# Side-chain swaps in a minibinder against DNA-3-methyladenine glycosylase II

The target is DNA-3-methyladenine glycosylase II from Bacillaceae.

Target sequence: MNEGDKQLFKTIIPKAPFDFKKIVKRISSRKNNNVLIDEKNLSLQRIVTIDSQPMLLYVTFQGDINHPLLKVHIPTNTSQFQHEKLLQFVRHMFSTECDLLKCYDSLSSSPYLKPLIHQFYGLRLVAEPDLFETIVKLMIYQQINTTFAAELFNRLITLTAEEVEVEGNCLPIFPSPESIARLSYDQLRRISFNQRKAEYVIDFAQSIVMGKINLDHFWKLTDEEIVHILSNVRGIGKWTIECTLLFGMGRLNILPAGDIALRKVIKTVWGLKQPPSEKDVEKLGLDWSPYKSYASYYLWCSAK

Starting binder sequence: DILERALKIEDDEEFDEYYSYVKEIGERIGKPELAKKIIDAAYQVVSNGRDPEDIEELKRLIEELR

Modelled complex:
Amino acid sequence: MNEGDKQLFKTIIPKAPFDFKKIVKRISSRKNNNVLIDEKNLSLQRIVTIDSQPMLLYVTFQGDINHPLLKVHIPTNTSQFQHEKLLQFVRHMFSTECDLLKCYDSLSSSPYLKPLIHQFYGLRLVAEPDLFETIVKLMIYQQINTTFAAELFNRLITLTAEEVEVEGNCLPIFPSPESIARLSYDQLRRISFNQRKAEYVIDFAQSIVMGKINLDHFWKLTDEEIVHILSNVRGIGKWTIECTLLFGMGRLNILPAGDIALRKVIKTVWGLKQPPSEKDVEKLGLDWSPYKSYASYYLWCSAK
Amino acid sequence: DILERALKIEDDEEFDEYYSYVKEIGERIGKPELAKKIIDAAYQVVSNGRDPEDIEELKRLIEELR
Repeated sequence: MNEGDKQLFKTIIPKAPFDFKKIVKRISSRKNNNVLIDEKNLSLQRIVTIDSQPMLLYVTFQGDINHPLLKVHIPTNTSQFQHEKLLQFVRHMFSTECDLLKCYDSLSSSPYLKPLIHQFYGLRLVAEPDLFETIVKLMIYQQINTTFAAELFNRLITLTAEEVEVEGNCLPIFPSPESIARLSYDQLRRISFNQRKAEYVIDFAQSIVMGKINLDHFWKLTDEEIVHILSNVRGIGKWTIECTLLFGMGRLNILPAGDIALRKVIKTVWGLKQPPSEKDVEKLGLDWSPYKSYASYYLWCSAK
Repeated sequence: DILERALKIEDDEEFDEYYSYVKEIGERIGKPELAKKIIDAAYQVVSNGRDPEDIEELKRLIEELR
């Protein structure tokens, strides 16, 4: 056991309020096999890729909702540049820099959202580490229930059999575009993807490998430019694009107004006789700008 | 009938109900792995245009319940 490695941490101080307990409980409920959560000790572990090299992301929480502190494990034999990138991933994944109080001030004018802000106080949007994982996950999740989708997601990780031993731990890693691009449609069919999803996922990975789509460049693009590029990808529709911007890129003003679960929740919270139409939800959302993403997120969270 | 119910699935919500139904049956009779295979086969039937080969596989798996 390497005891020196356990003592090297860097600190991130998230903007308050920040409820890491609520955050990890929500992540844990998804049952993804590439993430390890210890709810008792408030820690999260997974493998991330920095400059094509797998690295352990290990985060522990200390403090409380009003005085939060994240300790980020720094793996041995890593450069200063790799440390900074790892910290950027943590800030991105847990939305540590968002001024949530400003968001609450804006959204509290709604009598329907105000109780949700109280209920979910300090709960942050959680982003995936990279856009490739985000988009593939969304392709898997579209048009099926989340329980079955999680099973398919976990089977994809197991099929590619990429595990990384880092500091004595073996964790599955989400497959690279190259690993997925080498799969056949039949291999995904054998783990029970349907034909269309098998084509969508593999063909998308092949487009990345061939350089037809450059996901890293998206961080320099406007939302409209991203919509244009993704709209031309087979298997990526409006909902997938909206969720990519929201959960993949951390955009704060996204409202997937056509989402069926969201429309059902709005029916319940507003006490309506029927679920509102997509256009009705868009009209409601005008009052939520520029924080539509947290309105959407807390509404989804209230469905449970 | 488990087979007949799968053949009548028309949308995502009906598949979700079927998923829960077959999963519960598998747990109740002590055959959860067979229930998973039935769910997987039903998904192929519903989402790949009800190909006769997929229907025959679903049929075969359902027969293993009895």

All structures here are predicted, and every binding outcome comes from scoring their interfaces, not from measurement.

## 1. Positions 44 and 51

The first candidate changes binder glutamine 44 to leucine and aspartate 51 to proline. Gln44, in helix 3, hydrogen-bonds to target Arg189 and the backbone of Ser192 and Phe193, while loop residue Asp51 has no stable target contact.

The pair is predicted to be harmful, and the starting sequence remains the working design. Leu44 rests against target Ser192 and Asn194, and Pro51 stays out of contact. The cost may lie in the lost hydrogen bonds or in a stiffened loop.

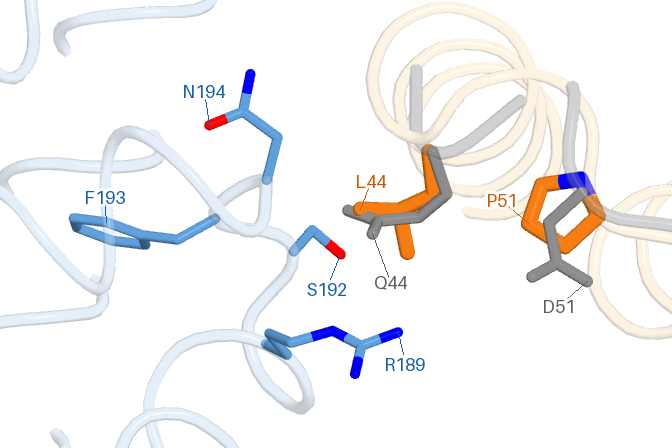
Glutamine 44 to leucine and aspartate 51 to proline, with old side chains gray, new ones orange, and target Arg189, Ser192, Phe193 and Asn194 blue. Each close-up shows one of several predicted models, with close polar atoms joined by dashes; the text follows the consensus of the predictions, so the two can differ.

## 2. Positions 46 and 48

Binder helix 3 takes two swaps, valine 46 to tryptophan and asparagine 48 to aspartate. Val46 has no lasting target contact, whereas Asn48 hydrogen-bonds to the backbone of target Gln195.

The modelled interface improves, and both swaps enter the working design. Asp48 keeps the backbone bond, lies against target Asn194 and Gln195, and adds a salt bridge to Arg189. This charge pairing is a plausible cause, since Trp46 does not engage the target, but neither swap is tested alone.

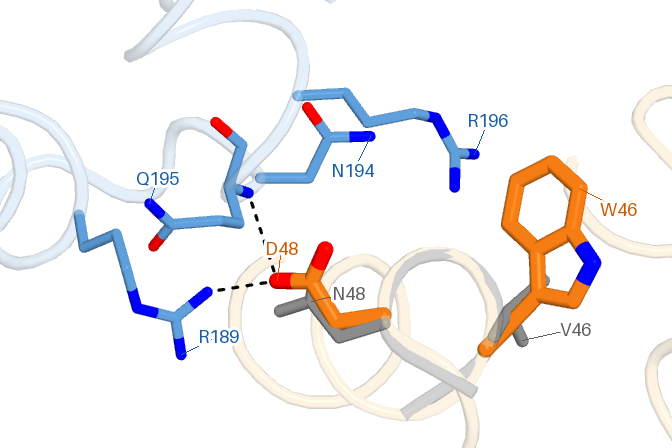
Asparagine 48 to aspartate and valine 46 to tryptophan, with target Arg189, Asn194 and Gln195.

## 3. Positions 43 and 44

This candidate changes binder tyrosine 43 to valine and glutamine 44 to isoleucine. Tyr43, in helix 3, sits against target Ile144, Phe148 and Asn194 and hydrogen-bonds to Asn194 and Lys197. Gln44 contacts target Ser192 and Phe193 and bonds to the backbone of Arg189 and Phe193.

The result is far inferior by the score and is discarded. No reliable binding arrangement emerges. Two branched aliphatic side chains probably cannot replace a broad ring and the polar contacts.

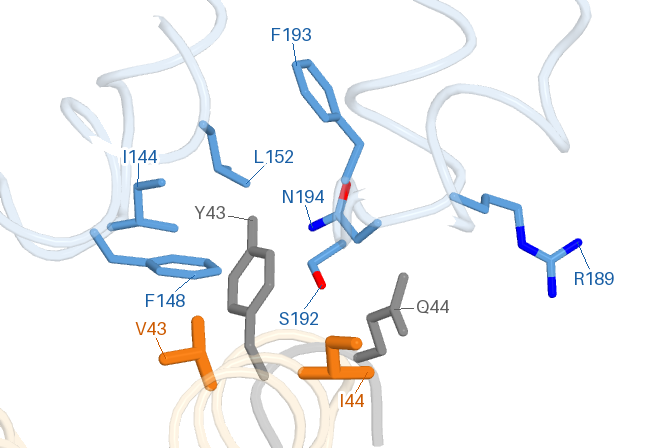
Tyrosine 43 to valine and glutamine 44 to isoleucine, with target Ile144, Phe148, Ser192 and Asn194.

## 4. Positions 12 and 47

The binder swaps are aspartate 12 to threonine in helix 2 and serine 47 to aspartate in helix 3. Asp12 only grazes target Gln143. Ser47 hydrogen-bonds to target Asn194 and, through its own backbone, to Arg196.

Together they are predicted to diminish binding sharply, and neither is kept. The binder's placement is uncertain, but Asp47 may crowd target Asn194 or repel the binder's neighbouring Asp48.

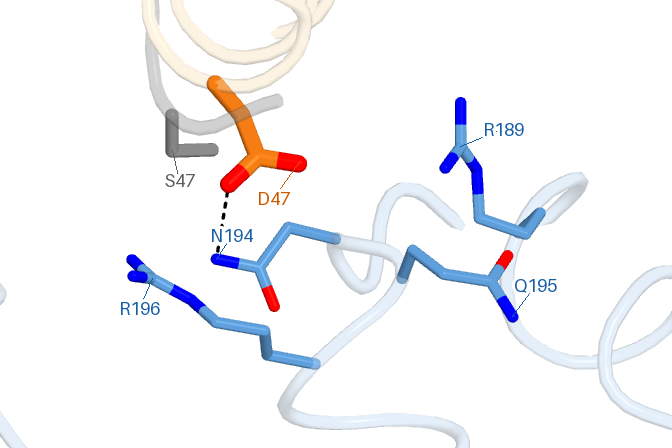
Serine 47 to aspartate, with target Arg189, Asn194, Gln195 and Arg196.

## 5. Positions 43 and 54

Next come binder tyrosine 43 to arginine and aspartate 54 to threonine. Tyr43 covers target Ile144, Phe148 and Asn194, and Asp54, in helix 4, forms a salt bridge with target Arg189.

The modelled interface deteriorates greatly, so the working design stands. The new contacts cannot be assigned. A positive charge likely suits the hydrophobic patch poorly, and threonine cannot sustain the salt bridge.

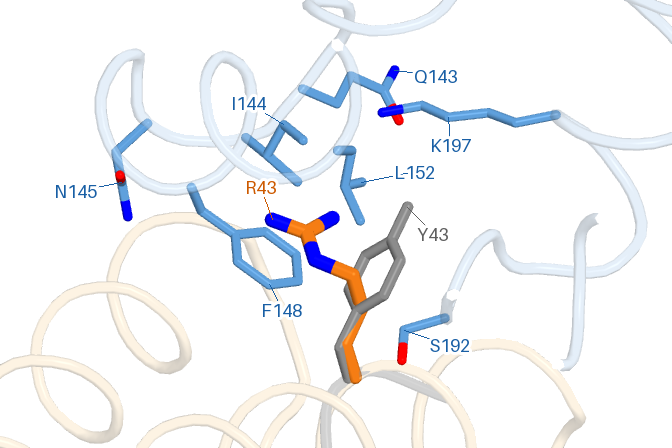
Tyrosine 43 to arginine, laid onto the working design's pose, with target Ile144, Phe148 and Lys197.

## 6. Positions 19 and 40

This candidate changes binder tyrosine 19 to valine and aspartate 40 to tyrosine. Tyr19, in helix 2, leans on target Thr147 and Phe148. Asp40, in helix 3, pairs with target Arg155 and hydrogen-bonds to Ser192, although it lies near the like-charged Glu151.

The combination is predicted to be very harmful and is dropped. It yields no trustworthy complex. Losing the salt bridge and aromatic packing presumably outweighs any relief of repulsion.

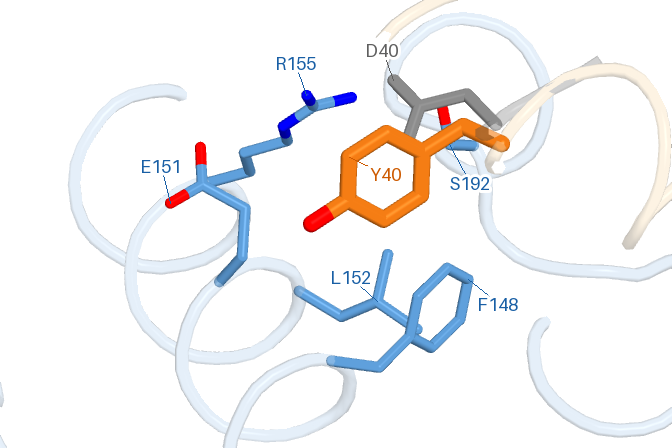
Aspartate 40 to tyrosine, with target Phe148, Glu151, Arg155 and Ser192.

## 7. Positions 43 and 47

Here the binder swaps are tyrosine 43 to tryptophan and serine 47 to histidine. Both original residues touch target Asn194 and hydrogen-bond to it.

By the score, the candidate is much inferior, and it is set aside. Its docking is unresolved, though two enlarged side chains may exceed the room around target Asn194.

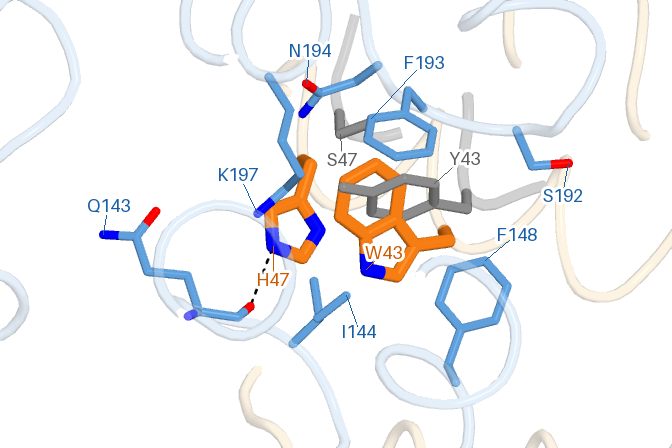
Tyrosine 43 to tryptophan and serine 47 to histidine, with target Ile144, Phe148 and Asn194.

## 8. Positions 12 and 16

Binder helix 2 receives aspartate 12 to asparagine and aspartate 16 to serine. Asp12 brushes target Gln143, while Asp16 touches and hydrogen-bonds to Asn145 in the same target loop.

These swaps are predicted to boost binding and are carried forward. Asn12 settles against target Gln143 and Ile144 and bonds to the Asn145 backbone, while Ser16 retains a hydrogen bond to Asn145. This uncharged stretch may prefer compact, neutral partners that can donate hydrogen bonds as well as accept them.

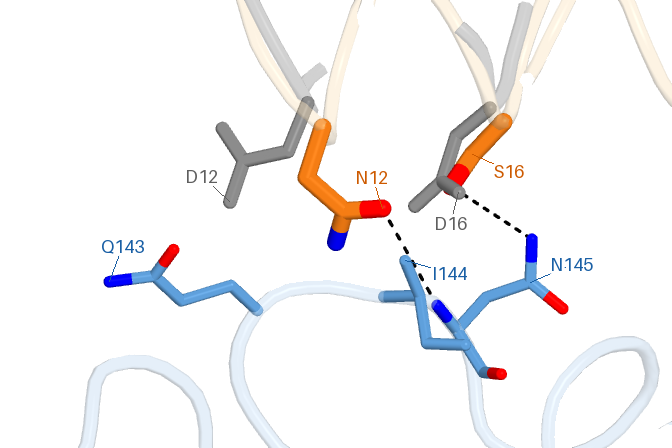
Aspartate 12 to asparagine and aspartate 16 to serine, with target Gln143, Ile144 and Asn145.

## 9. Positions 16 and 39

This candidate changes binder serine 16 to glutamine and isoleucine 39 to tyrosine. Ser16 hydrogen-bonds to target Asn145, and Ile39, in helix 3, meets target Phe148.

The modelled interface deteriorates, leaving the working design unchanged. Tyr39 contacts target Phe148 and gains a hydrogen bond to Glu151, but Gln16 touches Asn145 without bonding to it. The lost bond may matter more than the new one.

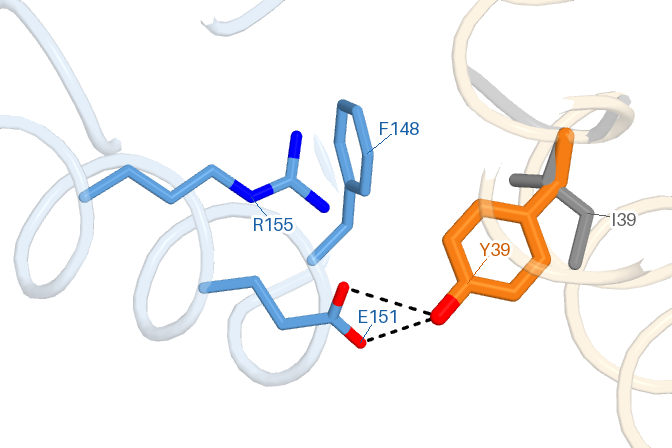
Isoleucine 39 to tyrosine, with target Phe148, Glu151 and Arg155.

## 10. Positions 15 and 43

The binder swaps are phenylalanine 15 to histidine, in helix 2, and tyrosine 43 to phenylalanine. Both original rings lie against target Phe148, and Tyr43 also reaches Ile144 and Asn194.

The pair is predicted to be strongly harmful and is not retained. No dependable structure results. Histidine may be too polar for target Phe148, or the tyrosine hydroxyl may matter, and this candidate cannot separate the two.

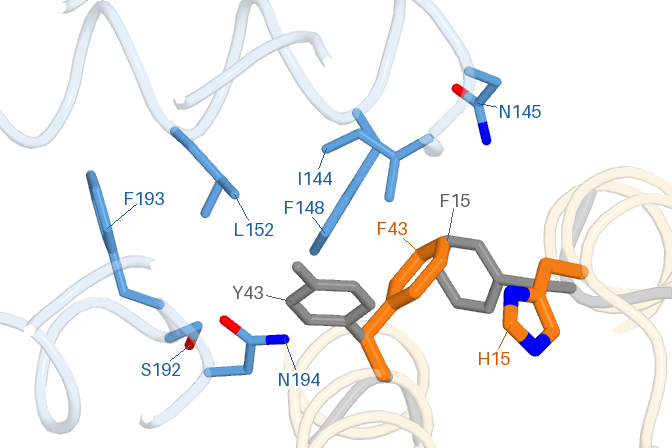
Tyrosine 43 to phenylalanine and phenylalanine 15 to histidine, laid onto the working design's pose, with target Ile144, Phe148 and Asn194.

## 11. Positions 47 and 54

Next are binder serine 47 to alanine and aspartate 54 to serine. Ser47 bonds to target Asn194 and, by its backbone, to Arg196, while Asp54 pairs with target Arg189.

This candidate is far inferior by the score and goes no further. Ala47 still touches target Asn194 but makes neither hydrogen bond, Ser54 disengages, and binder Asp48 loses its packing against target Gln195. The missing polar links probably explain the decline.

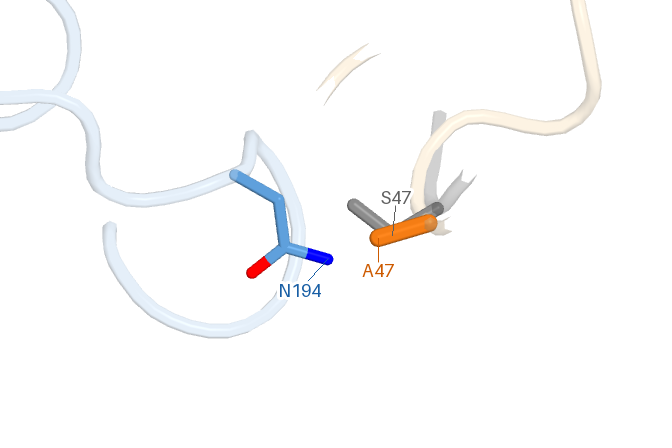
Serine 47 to alanine, with target Asn194.

## 12. Positions 15 and 16

This candidate changes binder phenylalanine 15 to threonine and serine 16 to histidine. Phe15 rests on target Phe148, and Ser16 hydrogen-bonds to target Asn145.

The swaps are predicted to diminish binding greatly and are discarded. The binder cannot be placed with confidence. Threonine may leave target Phe148 poorly covered, and histidine may be too bulky beside Asn145.

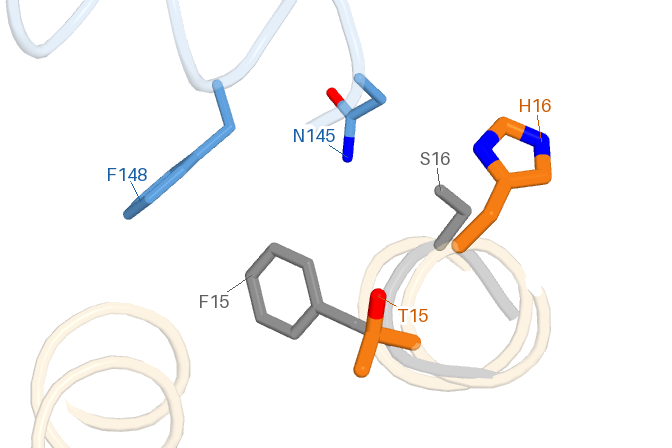
Phenylalanine 15 to threonine and serine 16 to histidine, laid onto the working design's pose, with target Asn145 and Phe148.

## 13. Positions 44 and 54

Here the binder swaps are glutamine 44 to leucine and aspartate 54 to glutamate. Gln44 touches target Ser192 and bonds to the backbone of Arg189 and Phe193. Asp54 forms its salt bridge with target Arg189.

The candidate is superior by the score and becomes the working design. Leu44 lies against target Ser192 and Asn194, and Glu54 preserves the bridge, although binder Asp48 no longer packs against target Gln195. These contacts do not clearly explain the gain. Because Leu44 also appears in the inferior candidate 1, the difference may reflect glutamate's longer reach, the absence of Pro51 or the swaps adopted since.

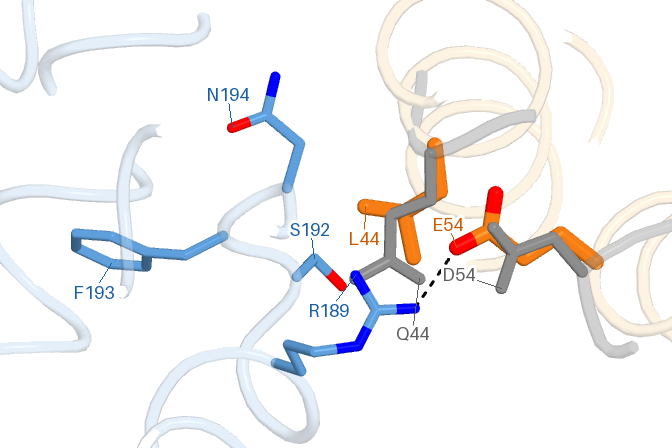
Glutamine 44 to leucine and aspartate 54 to glutamate, with target Arg189, Ser192 and Asn194.

## 14. Positions 15 and 39

This candidate changes binder phenylalanine 15 to threonine and isoleucine 39 to phenylalanine. Both original residues contact target Phe148.

The modelled interface deteriorates severely, and neither swap is kept. Phe39 meets target Phe148, but Thr15 only skims Asn145. Binder Ser16 loses its bond to Asn145, and binder Tyr19 loses its Phe148 contact and its bond to target Glu151. Gains elsewhere, including a salt bridge from binder Lys36 to Glu151, do not compensate. The Phe15 ring may help seat helix 2 as a whole.

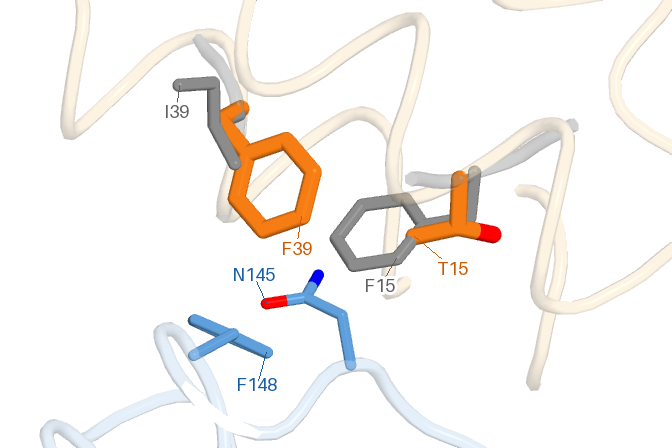
Isoleucine 39 to phenylalanine and phenylalanine 15 to threonine, with target Asn145 and Phe148.

## What the predictions favor

Candidate 13 is the best design and is far superior to the start by the score. It carries Asn12, Ser16, Leu44, Trp46, Asp48 and Glu54, and its interface is predicted with confidence.

Final binder sequence: DILERALKIEDNEEFSEYYSYVKEIGERIGKPELAKKIIDAAYLVWSDGRDPEEIEELKRLIEELR

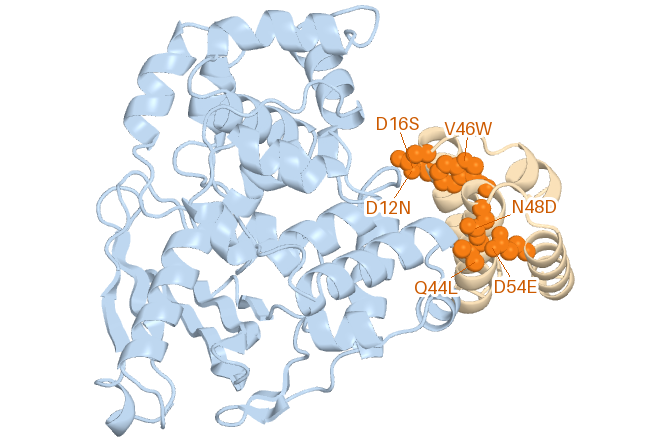
The whole final complex, with the target pale blue, the binder pale orange and side chains that differ from the start as orange spheres.

The predictions favor a largely aromatic cover for target Phe148, supplied by binder Phe15, Tyr19, Ile39 and Tyr43. Beside it, the target loop from Gln143 to Asn145 appears to suit compact, neutral polar residues such as binder Asn12 and Ser16. Target Asn194 is served by hydrogen bonds from binder Tyr43 and the small Ser47, with Leu44 acceptable alongside in this background. Acidic binder residues meet the target's positive charges: Asp48 and Glu54 pair with Arg189, Asp40 with Arg155, and Glu13 with Lys264.

Because all swaps come in pairs, single-position preferences remain inferences. Within that limit, the predictions argue against replacing binder Phe15 or Tyr43, even with other rings, enlarging the serines at 16 and 47, or removing the negative charge at 40 or 54.